Scientist: The target is a bacterial MmcQ/YjbR family DNA-binding protein, with the sequence MTRNDKRDRVTAICEALPGAQHTDQGDHAIYRARGKVFAYFLDNHHGDGILSVCVKSQLGENLDRARLEPERFYLPAYIGPRGWFGMRLDRGRVRWREVAELVEQSYRLTAPKSLIEKLDGARRAPQVISRRPLRSP

The starting minibinder is GEEEEELKKKLEELAKVNPKDLKSEEEIEEFGFKFQEADQKMKQSGIPPDSPLGRRFMRARAAFLSWLESQ

Co-folded model of the target and the binder:
């Protein structure tokens, strides 16, 4: 996949979430839900060469990821102390299910509750193609 | 040029906020995002850190990072 293909895939993942929009900043993209940033796509190919998606986690989880897997994860300077970390996309095979999971986790930590409720409501919608009713746990 | 003027405006906006006036973790994080955006714009623009505008940014950056560390 090219850098542009990876940007497009991150954009598709992020913008599948309710109310998500992005703005471009050169080769970078910033993803917001009702004004709250929940992810970045960062393309520093003219600098340190790192291509990454930056997302929020529970505090401490970001530190553990960067410490245990420093080839895959790093801490951004300004927002790292607030639970953010970068996942590298420029090394090896990208685990796109993991990207989607981390983006949704970040969205759930940052987006207004009304949008999270909308996401949860969409996931509970009845499936038209099934004759069996959905079961509660 | 136009990129340089946009960054100058961002720095002026950042300078209007005293970090100790930020009342919540959410406000601090939102201000941090504005620094993240300005840092990325600096890198994309190619403006040298030792230029007049670059030195203004680096001083603002150092002050904010020092304040963050003290929290």
């Amino acid at each position: 996949m090219t850098r542009n293909d990876k940007r497009d895939r991150v954009t598709a993942i992020c913008e599948a979430l309710p109310g998500a929009q992005h703005t471009d900043q050169g080769d970078h993209a910033i993803y917001r839900a009702r004004g709250k940033v929940f992810a970045y796509f960062l393309d520093n190919h003219h600098g340190d060469g790192i291509l990454s998606v930056c997302v929020k986690s529970q505090l401490g989880e970001n530190l553990d990821r960067a410490r245990l897997e420093p080839e895959r994860f790093y801490l951004p300077a300004y927002i790292g102390p607030r639970g953010w970390f970068g996942m590298r996309l420029d090394r090896g095979r990208v685990r796109w299910r993991e990207v989607a999971e981390l983006v949704e986790q970040s969205y759930r930590l940052t987006a207004p509750k009304s949008l999270i409720e909308k996401l949860d409501g969409a996931r509970r919608a009845p499936q038209v193609i099934s004759r069996r009713p959905l079961r509660s746990p | 040029g136009e990129e340089e003027e946009e960054l100058k405006k961002k720095l002026e906006e950042l300078a209007k906020v005293n970090p100790k006036d930020l009342k919540s973790e959410e406000e601090i994080e939102e201000f941090g995002f504005k620094f993240q955006e300005a840092d990325q714009k600096m890198k994309q623009s190619g403006i040298p850190p030792d230029s007049p505008l670059g030195r203004r940014f680096m001083r603002a950056r150092a002050a904010f990072l020092s304040w963050l560390e003290s929290q």

Colleague: All structures and binding outcomes here are computed predictions, with no assay behind them.

Scientist: The first step is F33A, at a binder phenylalanine that rests against the target's Tyr40. What happens?

Colleague: The modelled interface deteriorates, and no reliable pose emerges. Alanine probably leaves empty the space the ring filled. The starting design remains the incumbent, our best so far.

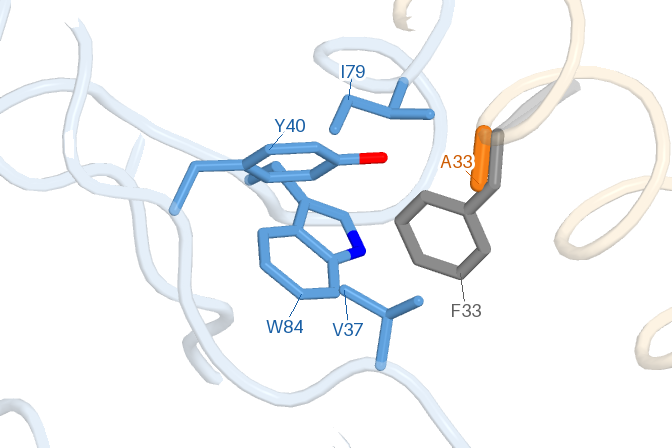
F33A overlaid on the earlier pose near Val37, Tyr40, Ile79 and Trp84, with the old side chain gray, the new orange and target residues blue. The close-ups each come from a single predicted structure, whose polar contacts are dashed; the text follows the consensus of the predictions, so the two can differ.

Scientist: What about E26N? The binder's Glu26 only grazes the target's Lys36.

Colleague: The modelled interface improves, so this becomes the incumbent. Asn26 lies against Lys36 and hydrogen-bonds to the target backbone at Val37. A short amide seems well placed to meet that strand.

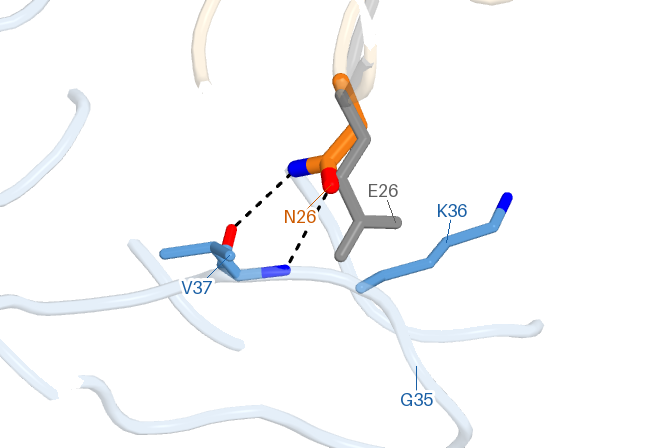
E26N near target Gly35, Lys36 and Val37, with the old binder overlaid on the new pose.

Scientist: And N26W, replacing that asparagine against the target's Lys36 and Val37?

Colleague: The modelled interface deteriorates sharply, with no trustworthy pose. Tryptophan is probably too bulky there and cannot reproduce the amide's backbone bond. Asn26 stays.

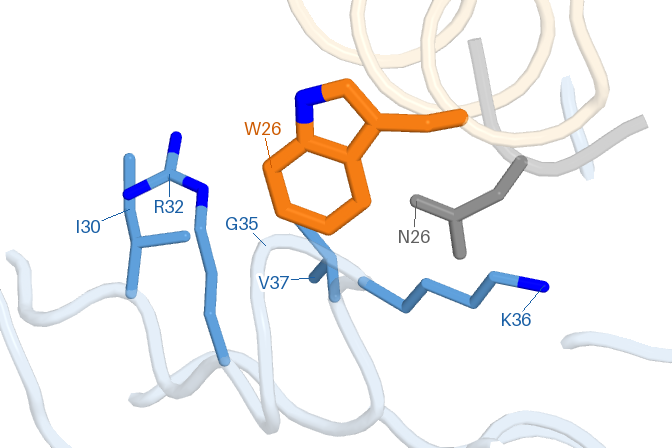
N26W overlaid on the earlier pose, near target Lys36 and Val37.

Scientist: L65V shortens a leucine on the binder's third helix that touches the target's Tyr78. How does it fare?

Colleague: It improves the modelled interface and is kept. Val65 still touches Tyr78, while the binder's Glu37 switches its hydrogen bond from target His28 to Gln25, and its Gln36 and Gln40 gain packing. The smaller residue may let the helices settle differently.

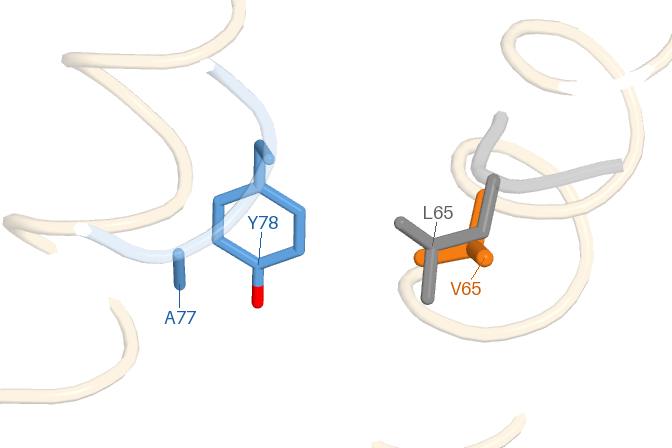
L65V beside target Ala77 and Tyr78.

Scientist: Next is N26D/E29Q/F33Y. Asn26 bonds to the target backbone, Glu29 forms a salt bridge with target Lys56 and a hydrogen bond with Trp84, and Phe33 meets target His28, Tyr40 and Leu42.

Colleague: A large deterioration of the modelled interface follows, leaving the pose uncertain, so none is kept. Asp26 lacks the amide donor, Gln29 lacks the charge and Tyr33 adds a hydroxyl. Any of these could contribute.

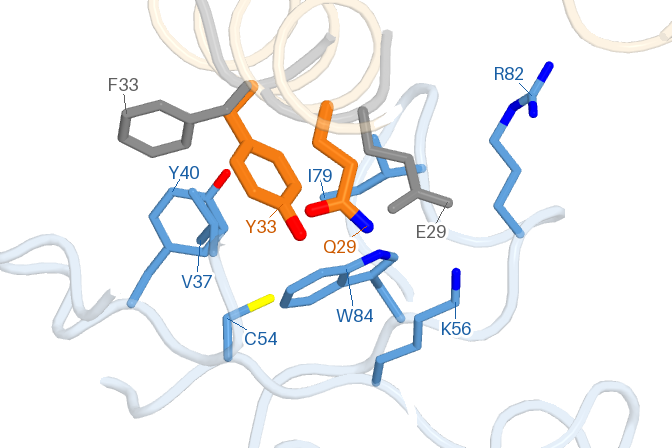
F33Y and E29Q overlaid on the earlier pose, near target Tyr40, Lys56, Arg82 and Trp84.

Scientist: What of F33A/F64Y? Phe33 has those same partners, and the binder's Phe64 leans on the target's Tyr78.

Colleague: The modelled interface deteriorates badly, without a dependable pose, and the pair is dropped. F33A was already harmful alone, so this says little about F64Y.

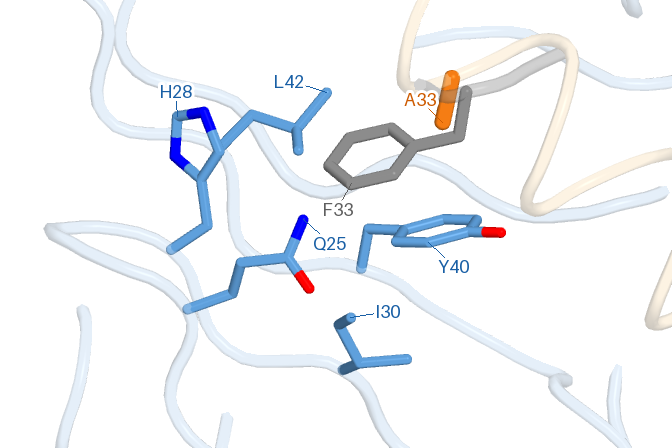
F33A overlaid on the earlier pose, near target His28, Tyr40 and Leu42.

Scientist: D39Y changes a binder aspartate that touches and hydrogen-bonds to the target's Tyr78. What does that do?

Colleague: It makes the modelled interface deteriorate greatly, so Asp39 stays. The new tyrosine hardly reaches Tyr78, and the binder's Gln40 loses its contacts with target Asn44 and Asp48. A small carboxylate apparently suits this spot better than another ring.

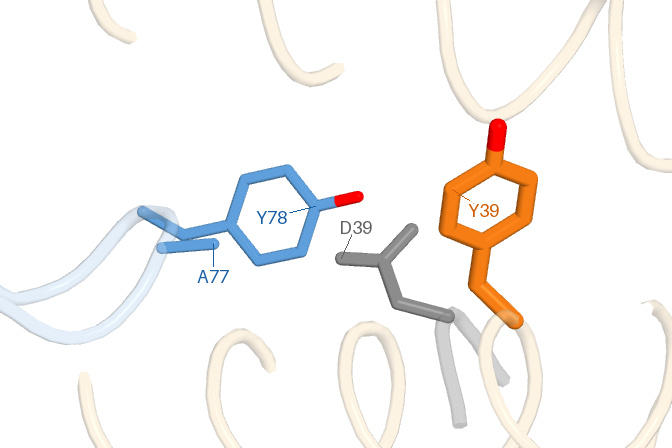
D39Y beside target Ala77 and Tyr78.

Scientist: How about F33Y/K43Q? Phe33 sits on the target's His28, Tyr40 and Leu42, while Lys43 just brushes its Asp48.

Colleague: The modelled interface deteriorates markedly, and the incumbent stands. Tyr33 keeps Tyr40 and Leu42 but loses His28, and Gln43 has no lasting partner. The hydroxyl may fit poorly, or the lost charge near Asp48 may matter.

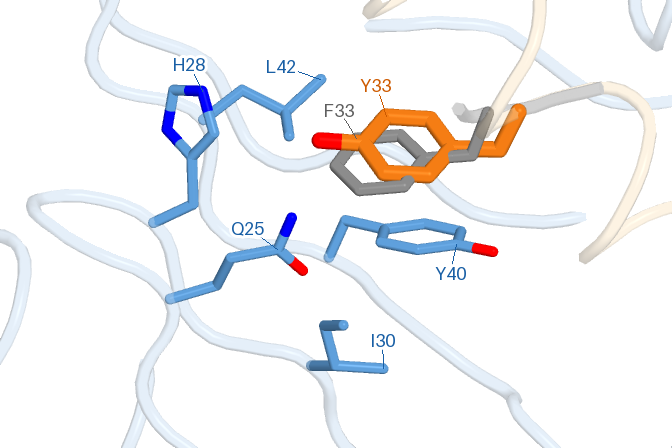
F33Y near target His28, Tyr40 and Leu42.

Scientist: Then comes E29D/Q36W/Q44H. Glu29 pairs with the target's Lys56 and bonds to Trp84, Gln36 lies along its Pro76, Ala77 and Tyr78, and Gln44 touches its His46.

Colleague: With these the modelled interface improves, and all are carried forward. Asp29 forms salt bridges with both Lys56 and Arg82, keeping the Trp84 bond. Trp36 extends its packing to target Leu42, His45 and Tyr74, and His44 bonds to the Gly47 backbone. Wider nonpolar coverage and better charge pairing are both plausible causes, but no mutation is isolated.

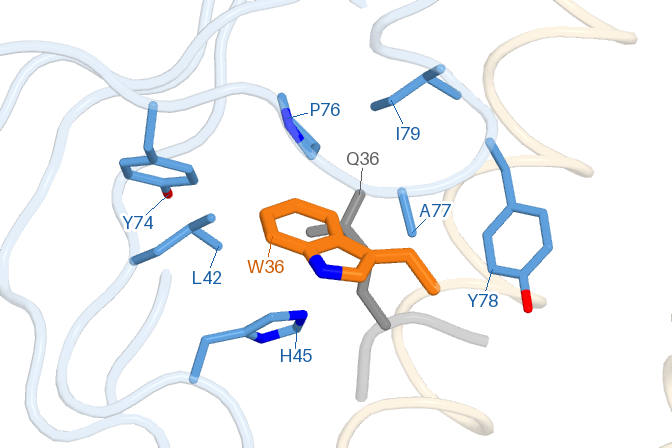
Q36W among target Leu42, His45, Tyr74, Pro76, Ala77 and Tyr78.

Scientist: And F33M, now that Phe33 contacts the target's Tyr40, Leu42, His45 and Ile79?

Colleague: The modelled interface deteriorates, so Phe33 stays. Methionine holds on to Tyr40 alone. Being hydrophobic seems insufficient here, and the ring's flat shape probably matters.

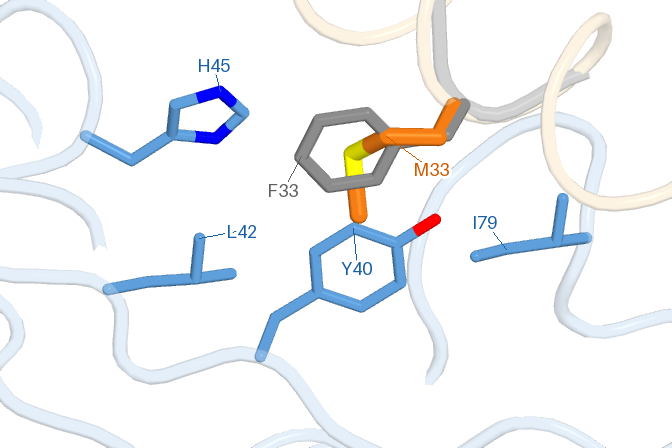
F33M near target Tyr40, Leu42, His45 and Ile79.

Scientist: What follows from D29K/W36S/H44N? Asp29 pairs with target Lys56 and Arg82, Trp36 covers the patch around Pro76, and His44 meets Gly47 and Asp48.

Colleague: A severe deterioration of the modelled interface, with no credible pose, and the set is discarded. Lys29 would face positive charges and Ser36 would uncover the patch, though their effects cannot be separated from that of Asn44.

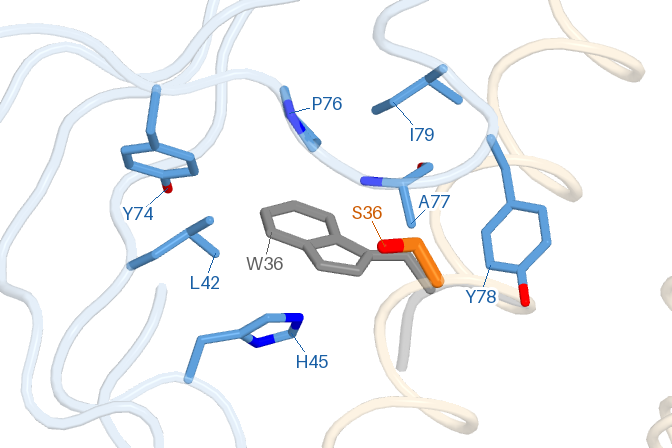
W36S overlaid on the earlier pose, near target Leu42, Tyr74, Pro76 and Tyr78.

Scientist: E25M/F33L alters Glu25, salt-bridged to the target's Arg82, and Phe33, in its pocket by Tyr40. What is predicted?

Colleague: The modelled interface deteriorates steeply and the pose is unresolved, so neither is adopted. Losing the charge pair, the ring or both could be responsible.

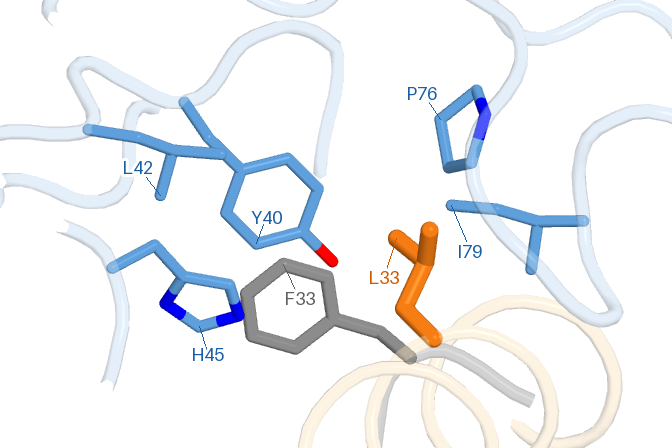
F33L overlaid on the earlier pose, near target Tyr40, Leu42 and Ile79.

Scientist: What about F57V, where the binder's Phe57 only skims the target's Tyr78?

Colleague: Here the modelled interface deteriorates, and Phe57 is retained. Val57 makes no stable target contact, and the binder's Glu37 and Gln40 lose bonds to target His46 and His45, respectively. The ring may support the binder's own helix packing, but its faint target contact hardly explains the result.

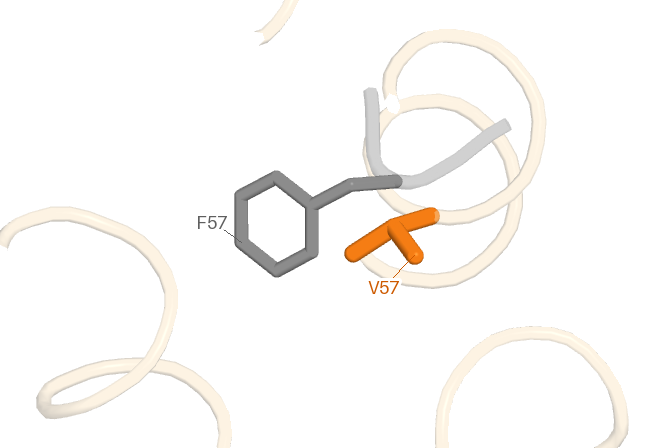
F57V with the old binder overlaid on the new pose, and no target residue close enough to draw.

Scientist: E30N replaces a binder glutamate that pairs with the target's Arg32 and rests on Val37. Does it matter?

Colleague: The modelled interface is essentially unchanged, and the incumbent keeps Glu30. Asn30 retains the Val37 contact without the salt bridge, suggesting that this charge pair contributes little.

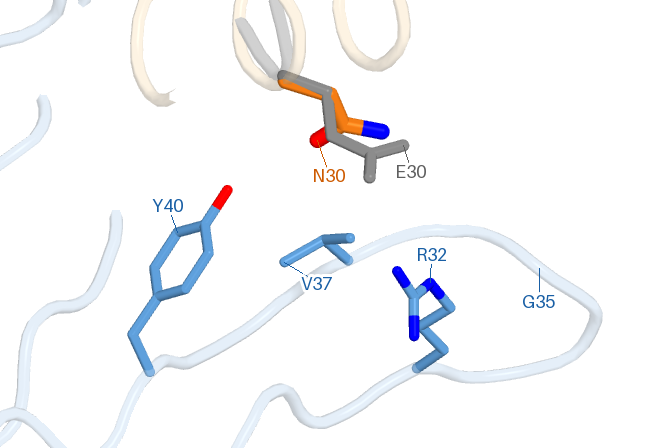
E30N near target Arg32 and Val37.

Scientist: And F31H/F35M? The binder's Phe31 has no consistent target contact, while Phe35 lies against the target's Tyr78.

Colleague: The modelled interface improves, giving a new incumbent. His31 stays clear of the target, Met35 still meets Tyr78, and Asn26 gains a backbone bond to target Gly35, although Phe33 and Trp36 lose target His45. A small repositioning may help, but the contacts do not show which mutation matters.

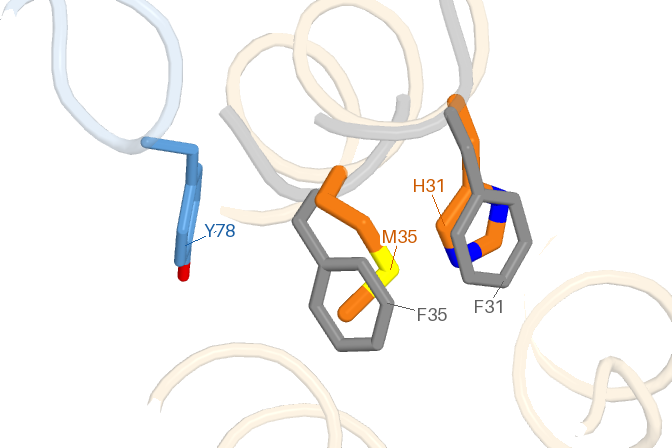
F35M and F31H, with target Tyr78.

Scientist: How does F33I/Q40T/L68W do? Phe33 contacts target Tyr40, Leu42 and Ile79, Gln40 lightly touches Asn44 and Asp48, and Leu68 grazes Tyr78 and Arg82.

Colleague: The modelled interface deteriorates heavily, with no convincing pose, so the incumbent holds. The loss of the ring fits earlier results at position 33, though Thr40 or a bulky Trp68 could add to it.

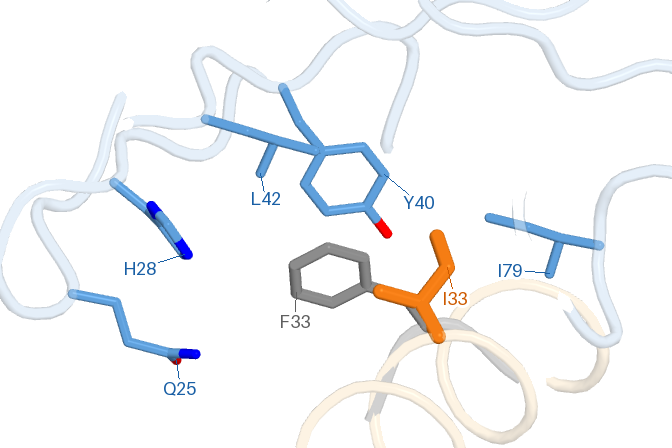
F33I overlaid on the earlier pose, near target Tyr40, Leu42 and Ile79.

Scientist: Which design is best overall?

Colleague: The one carrying E26N/E29D/F31H/F35M/Q36W/Q44H/L65V. Its modelled interface is greatly improved over the start and is predicted with confidence. Its sequence is GEEEEELKKKLEELAKVNPKDLKSENEIDEHGFKMWEADQKMKHSGIPPDSPLGRRFMRARAAFVSWLESQ

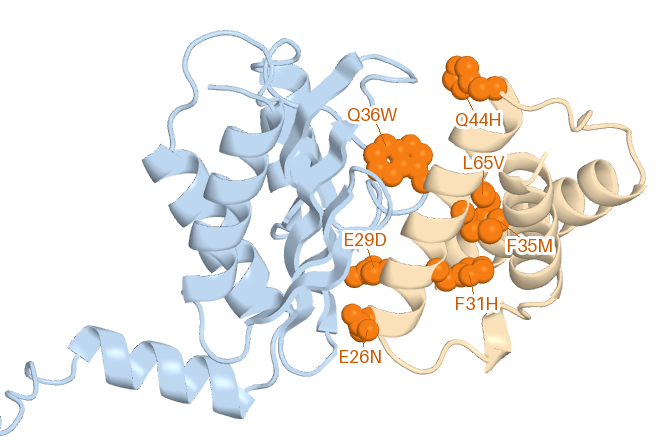
The final complex, with the target pale blue, the binder pale orange and side chains that differ from the start as orange spheres.

Scientist: So what does this target want from a binder?

Colleague: The predictions favor a helix with phenylalanine at position 33, against target Tyr40, Leu42 and Ile79. Every variant replacing it fares worse, though only alanine and methionine appear alone. They also favor a small amide at 26 for the target backbone, and acids at 25 and 29 facing target Arg82, with 29 also reaching Lys56. Tryptophan at 36 covers the patch from Leu42 to Tyr74 and Pro76, though its benefit is never isolated.

The target's Tyr78 is the other focus, held by hydrogen bonds from binder Asp39 and Arg61 and by packing from Met35, Trp36, Phe64 and Val65. The charge at binder position 30 looks dispensable. The predictions argue against large rings at 26 or 39, against shrinking Phe57 and, less directly, against removing or reversing the charge at 29.